An antibody Fv against 7,8-dihydroneopterin aldolase

The surface this antibody covers is a largely helical patch, edged by strands and loops, on 7,8-dihydroneopterin aldolase from Alphaproteobacteria. All structures and outcomes here are computed predictions, not laboratory measurements.

Target sequence: MGLSENKKQEIYFKNIELMCNIGVYKHEKEKPQRVIVNIKILLSDTVNPKNDKINETLNYNLVYTKIKEIAKSQHFNLVETLANQIFKYVISFDKITHLSVSISKPDIYGDCEEVGYKISSSEN

Starting Fv: VH: EVKLVESGGGLVKLGGSLKLSCAASGFLFRYLDFSWVRQTPEKRLELVAAIDADEGGTYYPDTVKGLFTISRDNAKNTLYLQMSRLKSEDTALYYCTRYLFFFTIRFYKEYWGQGTSVTVSS VL: DIVLTQSTSSLSASLGDRVTITCRASQDVSDDLSWYQQRPDGTVKLLIYYASNLKSGVPSRFSGSGSGTDYSLTITNLEQEDIATYFCQQIGYDLRFTFGGGTKLEIK

A model of the two together, with the target as the first chain:
């Protein structure tokens, strides 16, 4: 009965680990490094799977596969560039009301867990 | 559901002006890229103008550069095409489109509206 | 400018048939080619992007193929709803888009 209209629905990707050609320094241009991707997707209230079919929701496998393709497509100088490209792809889906994407480098400082960049869609 | 609805077409005199609108819904408008594509009476499709989401990059083919202006109002989820000094060659069905561009997936027109008709008469 | 040629402007086929629509580019477009469906009421939908990638929600009976200068759209098991005009499109690096002249498909 109308209870589903008050629920918040989220698909999230937690700590996708990728080996990326990324960074501005000489050693970074010579071999790939580990980056961690986090994505949070708030879904529209119109997502209400009644028939247990993938076309009734966001197909997260398409998102996951494309993230890997984007990350391998070129050398990125900045994590900001990679993050914005992932953001542009994911925000293009219907059924999304809010998107947050973060990319971090966990291996650049011994005494720092990670350095990262996060971009989120504005609240209306 | 993604929806794009054009309006503002009609009959206009040679040399006149007309402003088309495209109302968008079902997606986060401010983050996406748009274009206007027209279909001539000969049924050929032509890009007329494009606009990016970010810092407002615009593109115009030489045939309409300086004559047409594409703009967007993110608060109203509306795309515009201001047309000036209209010629008979500008008679066409004008479509609003949402496109996806980035480095690994080149340009393509993802969604199209129903079109609004513009007729330029002498 | 790159010219896209769809050599067949009109095509008739029966329900259930397999048809192939071709698009030839005046130069190598490196798979930067898309296919669009325009139904008789004027509605336009993207079918295929980057030569062979099926747009989400498009029936699997549609497929794209080709490389270099020669590209094709194949429709298997034709249905009544497939009555439409089909356009190819290529994208240049400077946002210069060109379209083929279209191929009108009719069911006899």
């Amino acid at each position: 009965m109308g209870l589903s209209e008050n629920k918040k629905q989220e698909i999230y990707f937690k700590n996708i680990e990728l080996m990326c050609n990324i960074g501005v320094y000489k050693h970074e241009k010579e071999k790939p490094q580990r980056v961690i991707v986090n994505i949070k997707i708030l879904l529209s209230d119109t997502v209400n799977p009644k028939n247990d079919k993938i076309n009734e929701t966001l197909n997260y496998n398409l998102v996951y596969t494309k993230i890997k393709e984007i990350a391998k497509s070129q050398h990125f100088n900045l994590v900001e560039t990679l993050a914005n490209q992932i953001f542009k792809y994911v925000i293009s889906f219907d059924k999304i009301t809010h998107l947050s994407v973060s990319i971090s480098k966990p291996d650049i400082y011994g005494d720092c867990e990670e350095v990262g960049y996060k971009i989120s869609s504005s609240e209306n | 559901e993604v929806k794009l609805v054009e309006s503002g077409g009609g009959l206009v005199k040679l040399g006149g002006s007309l402003k088309l609108s495209c109302a968008a819904s079902g997606f986060l408008f401010r983050y996406l890229d748009f274009s206007w594509v027209r279909q001539t009476p000969e049924k050929r499709l032509e890009l007329v103008a494009a606009i990016d989401a970010d810092e407002g990059g615009t593109y115009y083919p030489d045939t309409v550069k300086g004559l047409f202006t594409i703009s967007r109002d993110n608060a109203k989820n509306t795309l515009y095409l201001q047309m000036s000094r209209l010629k008979s060659e500008d008679t066409a069905l004008y479509y609003c489109t949402r496109y996806l561009f980035f480095f690994t997936i080149r340009f393509y027109k993802e969604y199209w509206g129903q079109g609004t008709s513009v007729t330029v008469s002498s | 400018d790159i010219v896209l040629t769809q050599s067949t402007s009109s095509l008739s086929a029966s329900l259930g048939d397999r048809v192939t629509i071709t698009c030839r580019a005046s130069q190598d477009v490196s798979d930067d080619l898309s296919w669009y469906q325009q139904r008789p009421d004027g509605t336009v939908k993207l079918l295929i992007y980057y030569a062979s990638n099926l747009k989400s929600g498009v029936p699997s009976r549609f497929s794209g193929s080709g490389s270099g200068t020669d590209y094709s759209l194949t429709i298997t098991n034709l249905e009544q709803e497939d009555i439409a005009t089909y356009f190819c499109q290529q994208i240049g690096y400077d946002l210069r888009f060109t379209f083929g002249g279209g191929t009108k498909l009719e069911i006899k």

Numbering runs sequentially along each chain, and antibody residues are marked heavy or light. At the start, the first and third heavy loops, CDR-H1 and CDR-H3, make most of the contacts. Each variant is built on and compared with the incumbent, the best design so far.

What is the expected effect of heavy F102L with light D32N? Heavy Phe102 in CDR-H3 rests on target Ile70 and Tyr89, while light Asp32 in CDR-L1 has no steady contact. The pair is expected to enhance binding and becomes the incumbent. Heavy Leu102 lies against target Lys88 and Tyr89, and heavy Leu100 also reaches that lysine. The smaller hydrophobic side chain may let the loop settle along the lysine's carbon chain, though neither mutation is tested alone.

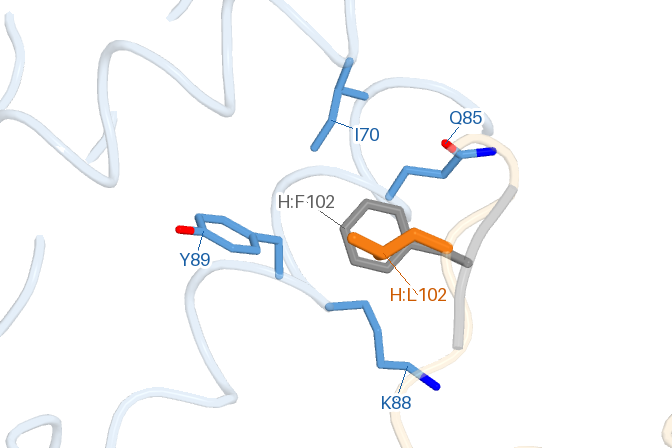
Heavy F102L, with the old side chain gray, the new one orange, and target Ile70, Gln85, Lys88 and Tyr89 blue. Each close-up shows one of several predicted models, with close polar atoms joined by dashes; the text follows the consensus of the predictions, so the two can differ.

Does heavy L28I with T104L enhance predicted binding? Heavy Leu28 in CDR-H1 nestles against target Ile91, Ile96 and Thr97, and heavy Thr104 in CDR-H3 meets target Ser73. No, predicted binding is about the same, and the incumbent stays. Heavy Ile28 keeps target Ile91 and Thr97, while heavy Leu104 moves to target Gln74. Isoleucine probably preserves enough of leucine's size and oily character.

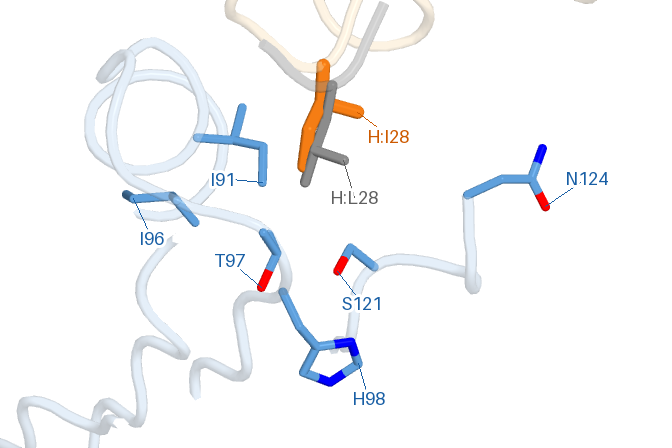
Heavy L28I beside target Ile91, Ile96 and Thr97.

Is combining heavy L28V and R98N with light S56L likely to harm binding? Heavy Leu28 sits on the patch around target Ile91, and heavy Arg98 in CDR-H3 leans on target Ser92, hydrogen bonding to its backbone. Light Ser56 in CDR-L2 grazes target Leu62. Yes, it is likely very harmful, and the antibody cannot be placed reliably. Shortening both heavy side chains may remove two supports at once.

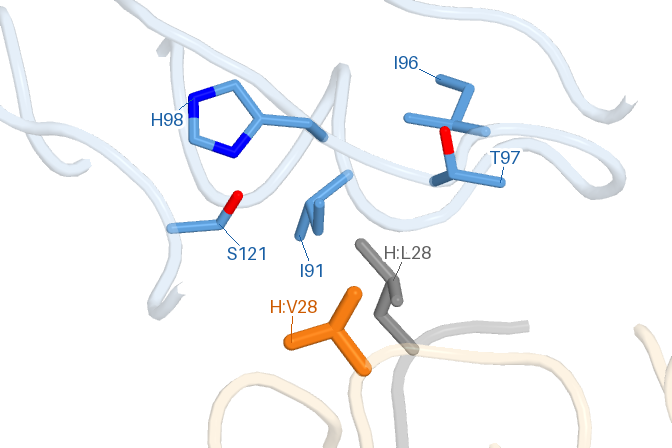
Heavy L28V with target Ile91, Ile96 and Thr97.

Where does heavy L100Y with E110T belong: stronger, weaker or unchanged? In CDR-H3, heavy Leu100 touches target Lys88, and heavy Glu110 brushes target Ser92. It is predicted to be a much weaker binder. Heavy Tyr100 meets target Lys88 and Tyr89, heavy Thr110 has no steady partner, and the antibody shifts, gaining contacts at target Glu69 and Ile70. However, heavy Asp33 loses its salt bridge to target Lys88, and heavy Arg98 its packing against target Ser92. The bulky ring may displace interactions worth more than those gained.

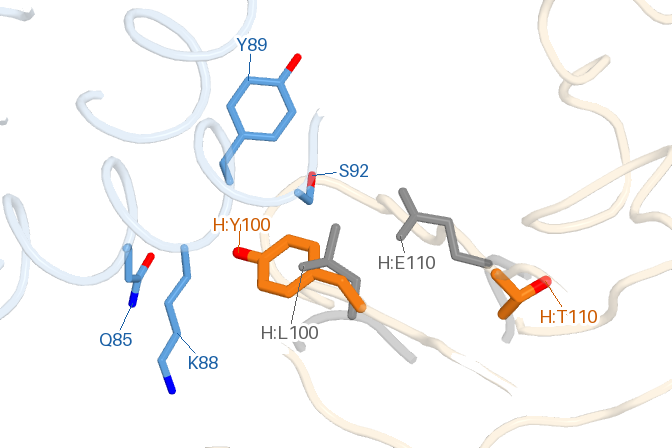
Heavy L100Y and E110T near target Lys88, Tyr89 and Ser92.

What should we expect from heavy Y31D with T104S? Heavy Tyr31 in CDR-H1 lies against target Phe87, Ile91 and Ser121 and hydrogen bonds to target Ser122, including its backbone. Heavy Thr104 touches target Ser73. Binding is expected to fall sharply, and no dependable complex emerges. A short, charged aspartate probably cannot replace a ring that both covers hydrophobic surface and carries a hydroxyl, although the serine may contribute.

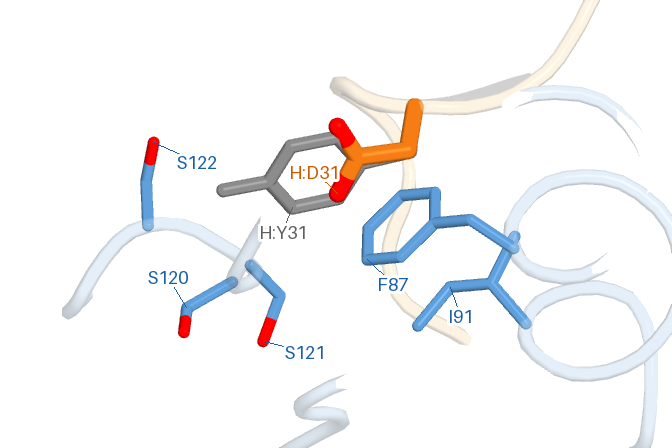
Heavy Y31D with target Phe87, Ile91, Ser121 and Ser122.

Do heavy L28Q, R98Q and L102V together enhance modelled binding? The old side chains contact the target at the Ile91 patch, at Ser92, and at Lys88 and Tyr89, respectively. No, modelled binding is greatly reduced, and the antibody's position becomes uncertain. A polar amide may suit the hydrophobic patch poorly, but three contact sites change together.

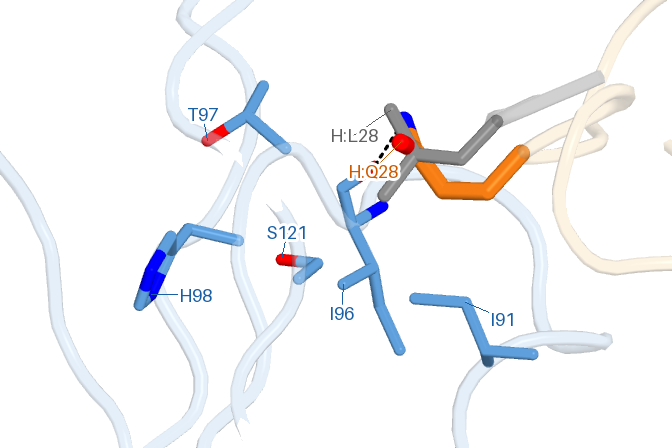
Heavy L28Q near target Ile91, Ile96 and Thr97.

Are heavy F27M and Y31I likely to be harmful? Heavy Phe27 in CDR-H1 only skims target Phe93, whereas heavy Tyr31 spans target Phe87, Ile91, Ser121 and Ser122. Yes, the predicted harm is large, with no trustworthy arrangement to inspect. Isoleucine lacks tyrosine's ring and hydroxyl, so hydrophobicity alone may be insufficient here. The methionine's share is unknown.

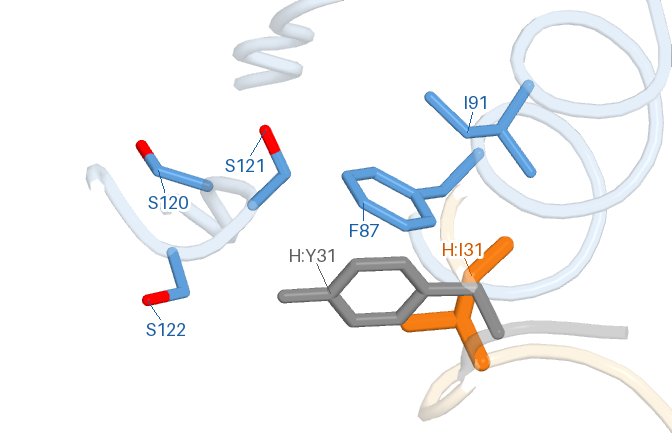
Heavy Y31I beside target Phe87, Ile91, Ser121 and Ser122.

Does heavy G26D with L28K give a stronger binder, a weaker one or no change? Heavy Gly26 in CDR-H1 lightly touches target Asp94, and heavy Leu28 occupies its usual patch. The prediction is a weaker binder. Heavy Lys28 still meets target Ile91 and hydrogen bonds to the backbones of target Ile91 and Phe93, but leaves target Ile96 and Thr97. Heavy Asp26 finds no steady partner, and heavy Leu32 and Arg98 stop packing against target Ser92. The new hydrogen bonds apparently do not repay the lost packing.

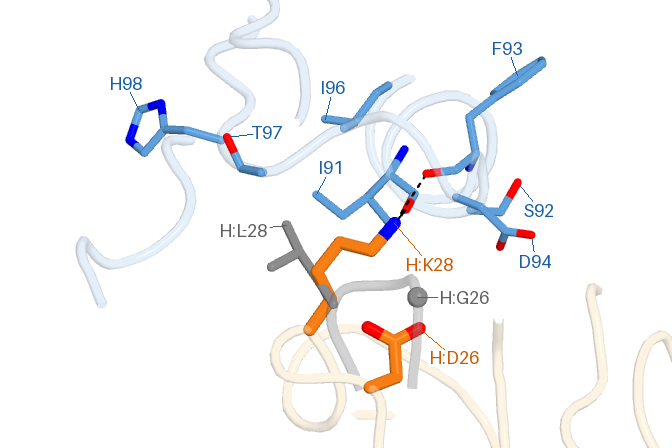
Heavy L28K and G26D with target Ile91, Phe93, Asp94, Ile96 and Thr97.

How are heavy G57K and F101L expected to affect binding? Heavy Gly57 in CDR-H2 has no lasting target contact, and heavy Phe101 in CDR-H3 just reaches target Lys88. They are expected to enhance it, and both join the incumbent. Neither new residue steadily touches the target, so the contacts do not explain the gain.

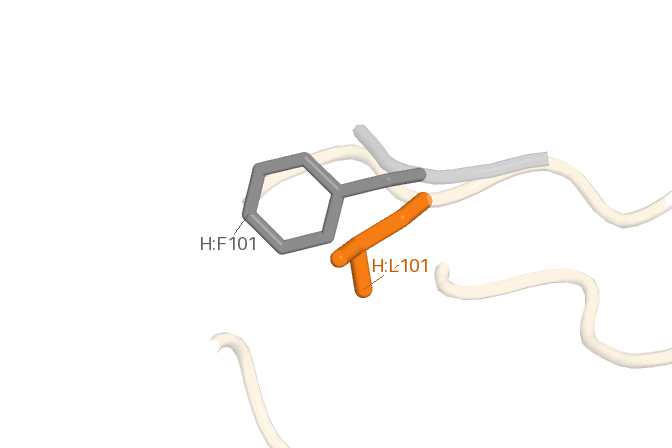
Heavy F101L, with no target residue close enough to be drawn.

Does the variant with heavy G26L, L28Y and R30Y enhance predicted binding? Within CDR-H1, heavy Gly26 grazes target Asp94 and Lys95, heavy Leu28 covers the target Ile91 patch, and heavy Arg30 brushes target Ser122. No, predicted binding drops steeply, leaving no credible docking. Three bulky replacements may be more than this loop can accommodate against the target.

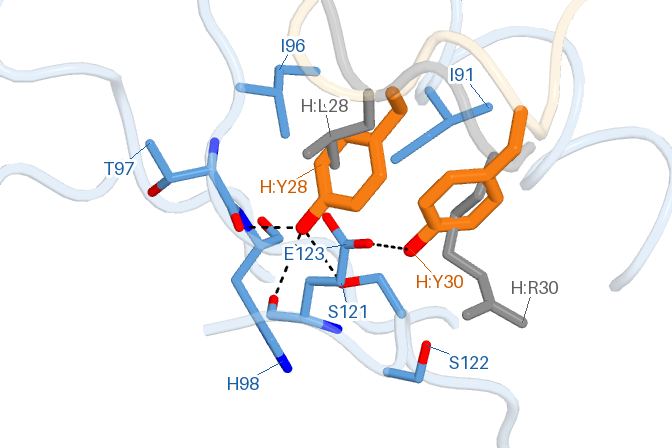
Heavy L28Y and R30Y near target Ile91, Ile96, Thr97 and Ser122.

Is heavy L28W with R98Q likely to hurt binding? Heavy Leu28 contacts target Ile91, Ile96 and Thr97, and heavy Arg98 holds target Ser92. Yes, it is likely harmful. Heavy Trp28 spreads across target Ile91, Thr97, Ser121 and Ser122 and hydrogen bonds to the backbone of target Ile96, while CDR-H3 gains helical contacts. Yet heavy Gln98 has no steady partner, and hydrogen bonds from heavy Tyr31 to target Ser122 and from heavy Glu1 to target Asp94 are lost. The indole may crowd its neighbours, or losing arginine may be the main cost.

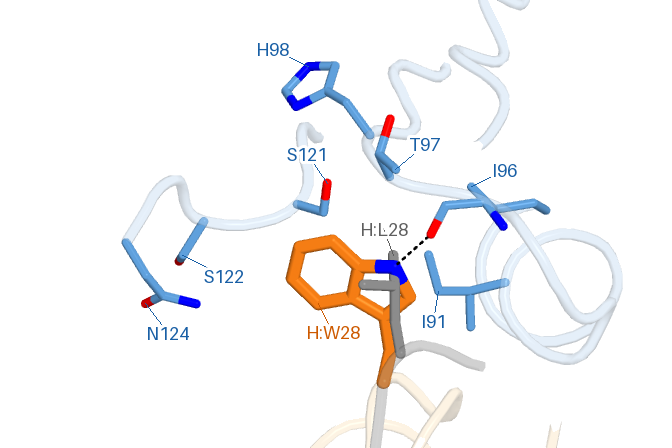
Heavy L28W with target Ile91, Ile96, Thr97, Ser121 and Ser122.

How should heavy L32F, L100I and T104V together be sorted: stronger, weaker or unchanged? Heavy Leu32 in CDR-H1 touches target Ile91 and Ser92, heavy Leu100 meets target Lys88 and Ser92, and heavy Thr104 meets target Ser73. This is a predicted stronger binder and the new incumbent. Heavy Phe32 keeps target Ser92, heavy Ile100 keeps both partners, and heavy Val104 only skims the surface. Heavy Arg30 gains packing and a backbone hydrogen bond at target Asn124, heavy Arg98 trades target Ser92 for a salt bridge with target Asp94, and heavy Glu1 loses its bond to that aspartate. The hydrophobic replacements may act indirectly, by positioning the arginines better.

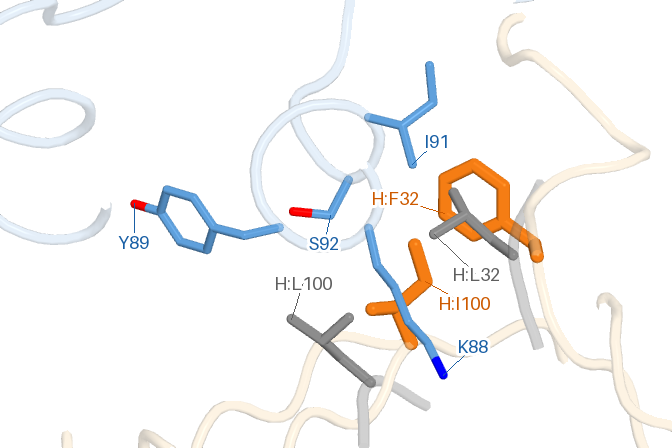
Heavy L100I and L32F beside target Lys88, Tyr89, Ile91 and Ser92.

What effect is expected from heavy R30F with D33V? In CDR-H1, heavy Arg30 hydrogen bonds to target Ser122 and Asn124, and heavy Asp33 pairs with target Lys88. Binding is expected to diminish greatly, with no reliable placement. Neither new side chain can form hydrogen bonds or salt bridges, which plausibly explains the loss.

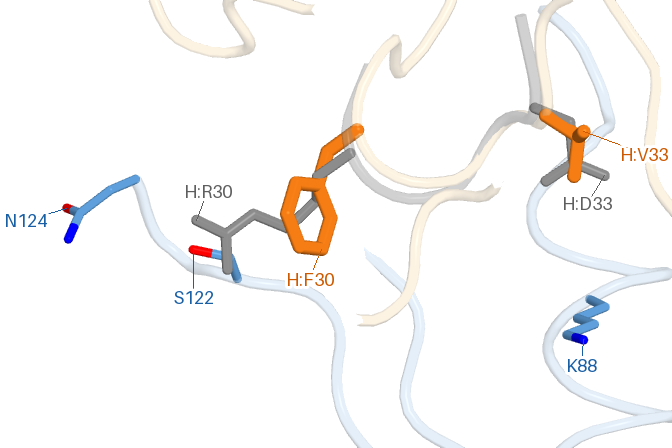
Heavy R30F and D33V with target Lys88, Ser122 and Asn124.

Does heavy Y99F with light S52D enhance computed binding? Neither heavy Tyr99 in CDR-H3 nor light Ser52 in CDR-L2 steadily contacts the target. No, computed binding is essentially unaltered, and the incumbent stays. The replacements also lack steady contacts, which may be why they are tolerated, although heavy Arg30 loses its hydrogen bond to the backbone of target Asn124.

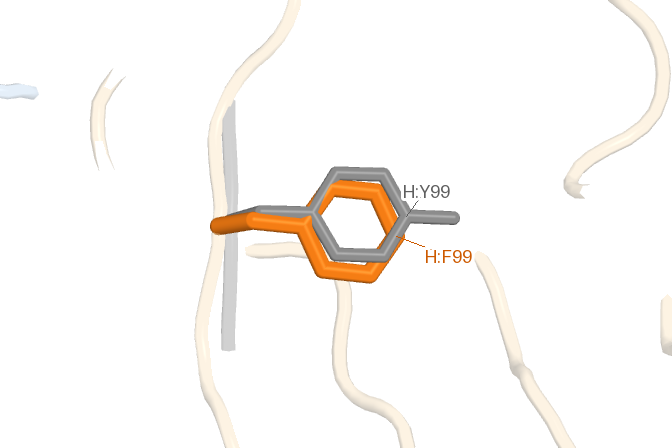
Heavy Y99F, with no target residue near enough to be drawn.

Are heavy L28A and L101V likely to damage binding? Heavy Leu28 still rests on the target Ile91 patch, and heavy Leu101 now makes a backbone hydrogen bond to target Lys88. Yes, severe damage is predicted, and the complex cannot be modelled with confidence. Alanine is probably too small to cover the patch, and the branched valine may also disturb the CDR-H3 backbone.

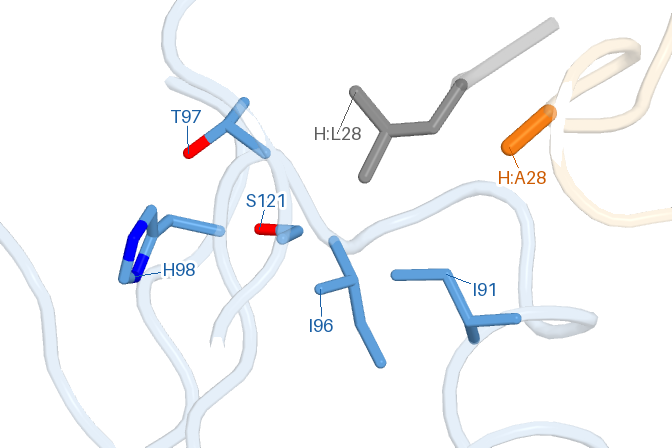
Heavy L28A beside target Ile91, Ile96 and Thr97.

The best design overall carries heavy L32F, G57K, L100I, F101L, F102L and T104V, plus light D32N. It is predicted to be far better than the start, with a moderately confident interface.

Final Fv: VH: EVKLVESGGGLVKLGGSLKLSCAASGFLFRYFDFSWVRQTPEKRLELVAAIDADEGKTYYPDTVKGLFTISRDNAKNTLYLQMSRLKSEDTALYYCTRYILLFVIRFYKEYWGQGTSVTVSS VL: DIVLTQSTSSLSASLGDRVTITCRASQDVSDNLSWYQQRPDGTVKLLIYYASNLKSGVPSRFSGSGSGTDYSLTITNLEQEDIATYFCQQIGYDLRFTFGGGTKLEIK

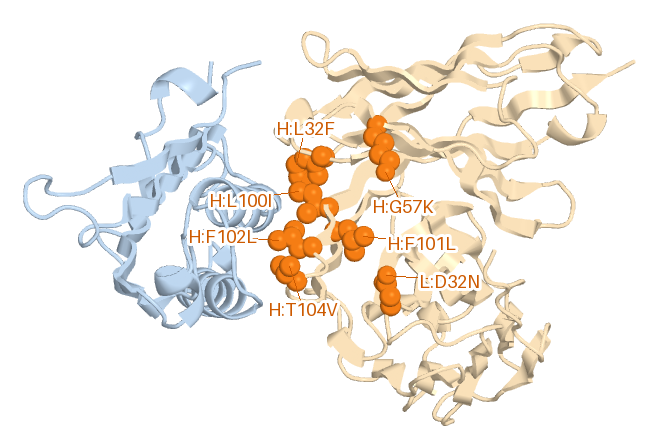
The final complex, with the target pale blue, the binder pale orange, and side chains that differ from the start as orange spheres.

The predictions favor an interface carried by the heavy chain. In CDR-H1 they favor a medium aliphatic side chain, leucine or isoleucine, at heavy 28 against the target Ile91 patch. They also favor tyrosine at heavy 31, to cover target Phe87 and Ile91 while bonding to target Ser122. Heavy Arg30 supplies hydrogen bonds near the target's C-terminus, and charges are matched by heavy Asp33 opposite target Lys88 and heavy Arg98 opposite target Asp94.

Along the target helix bearing Lys88, Tyr89 and Ser92, the favored design uses heavy Phe32 and the aliphatic heavy Ile100 and Leu102. Heavy Ile105, Phe107 and Lys109 add further helical contacts but are untested.

The predictions argue against shrinking heavy 28 or making it polar or aromatic, replacing heavy Tyr31 or Arg98, putting tyrosine at heavy 100, and making heavy 30 and 33 hydrophobic together. Because every variant combines mutations, these preferences are inferences. Added contacts are a poor guide when established packing, hydrogen bonds or salt bridges are lost in exchange.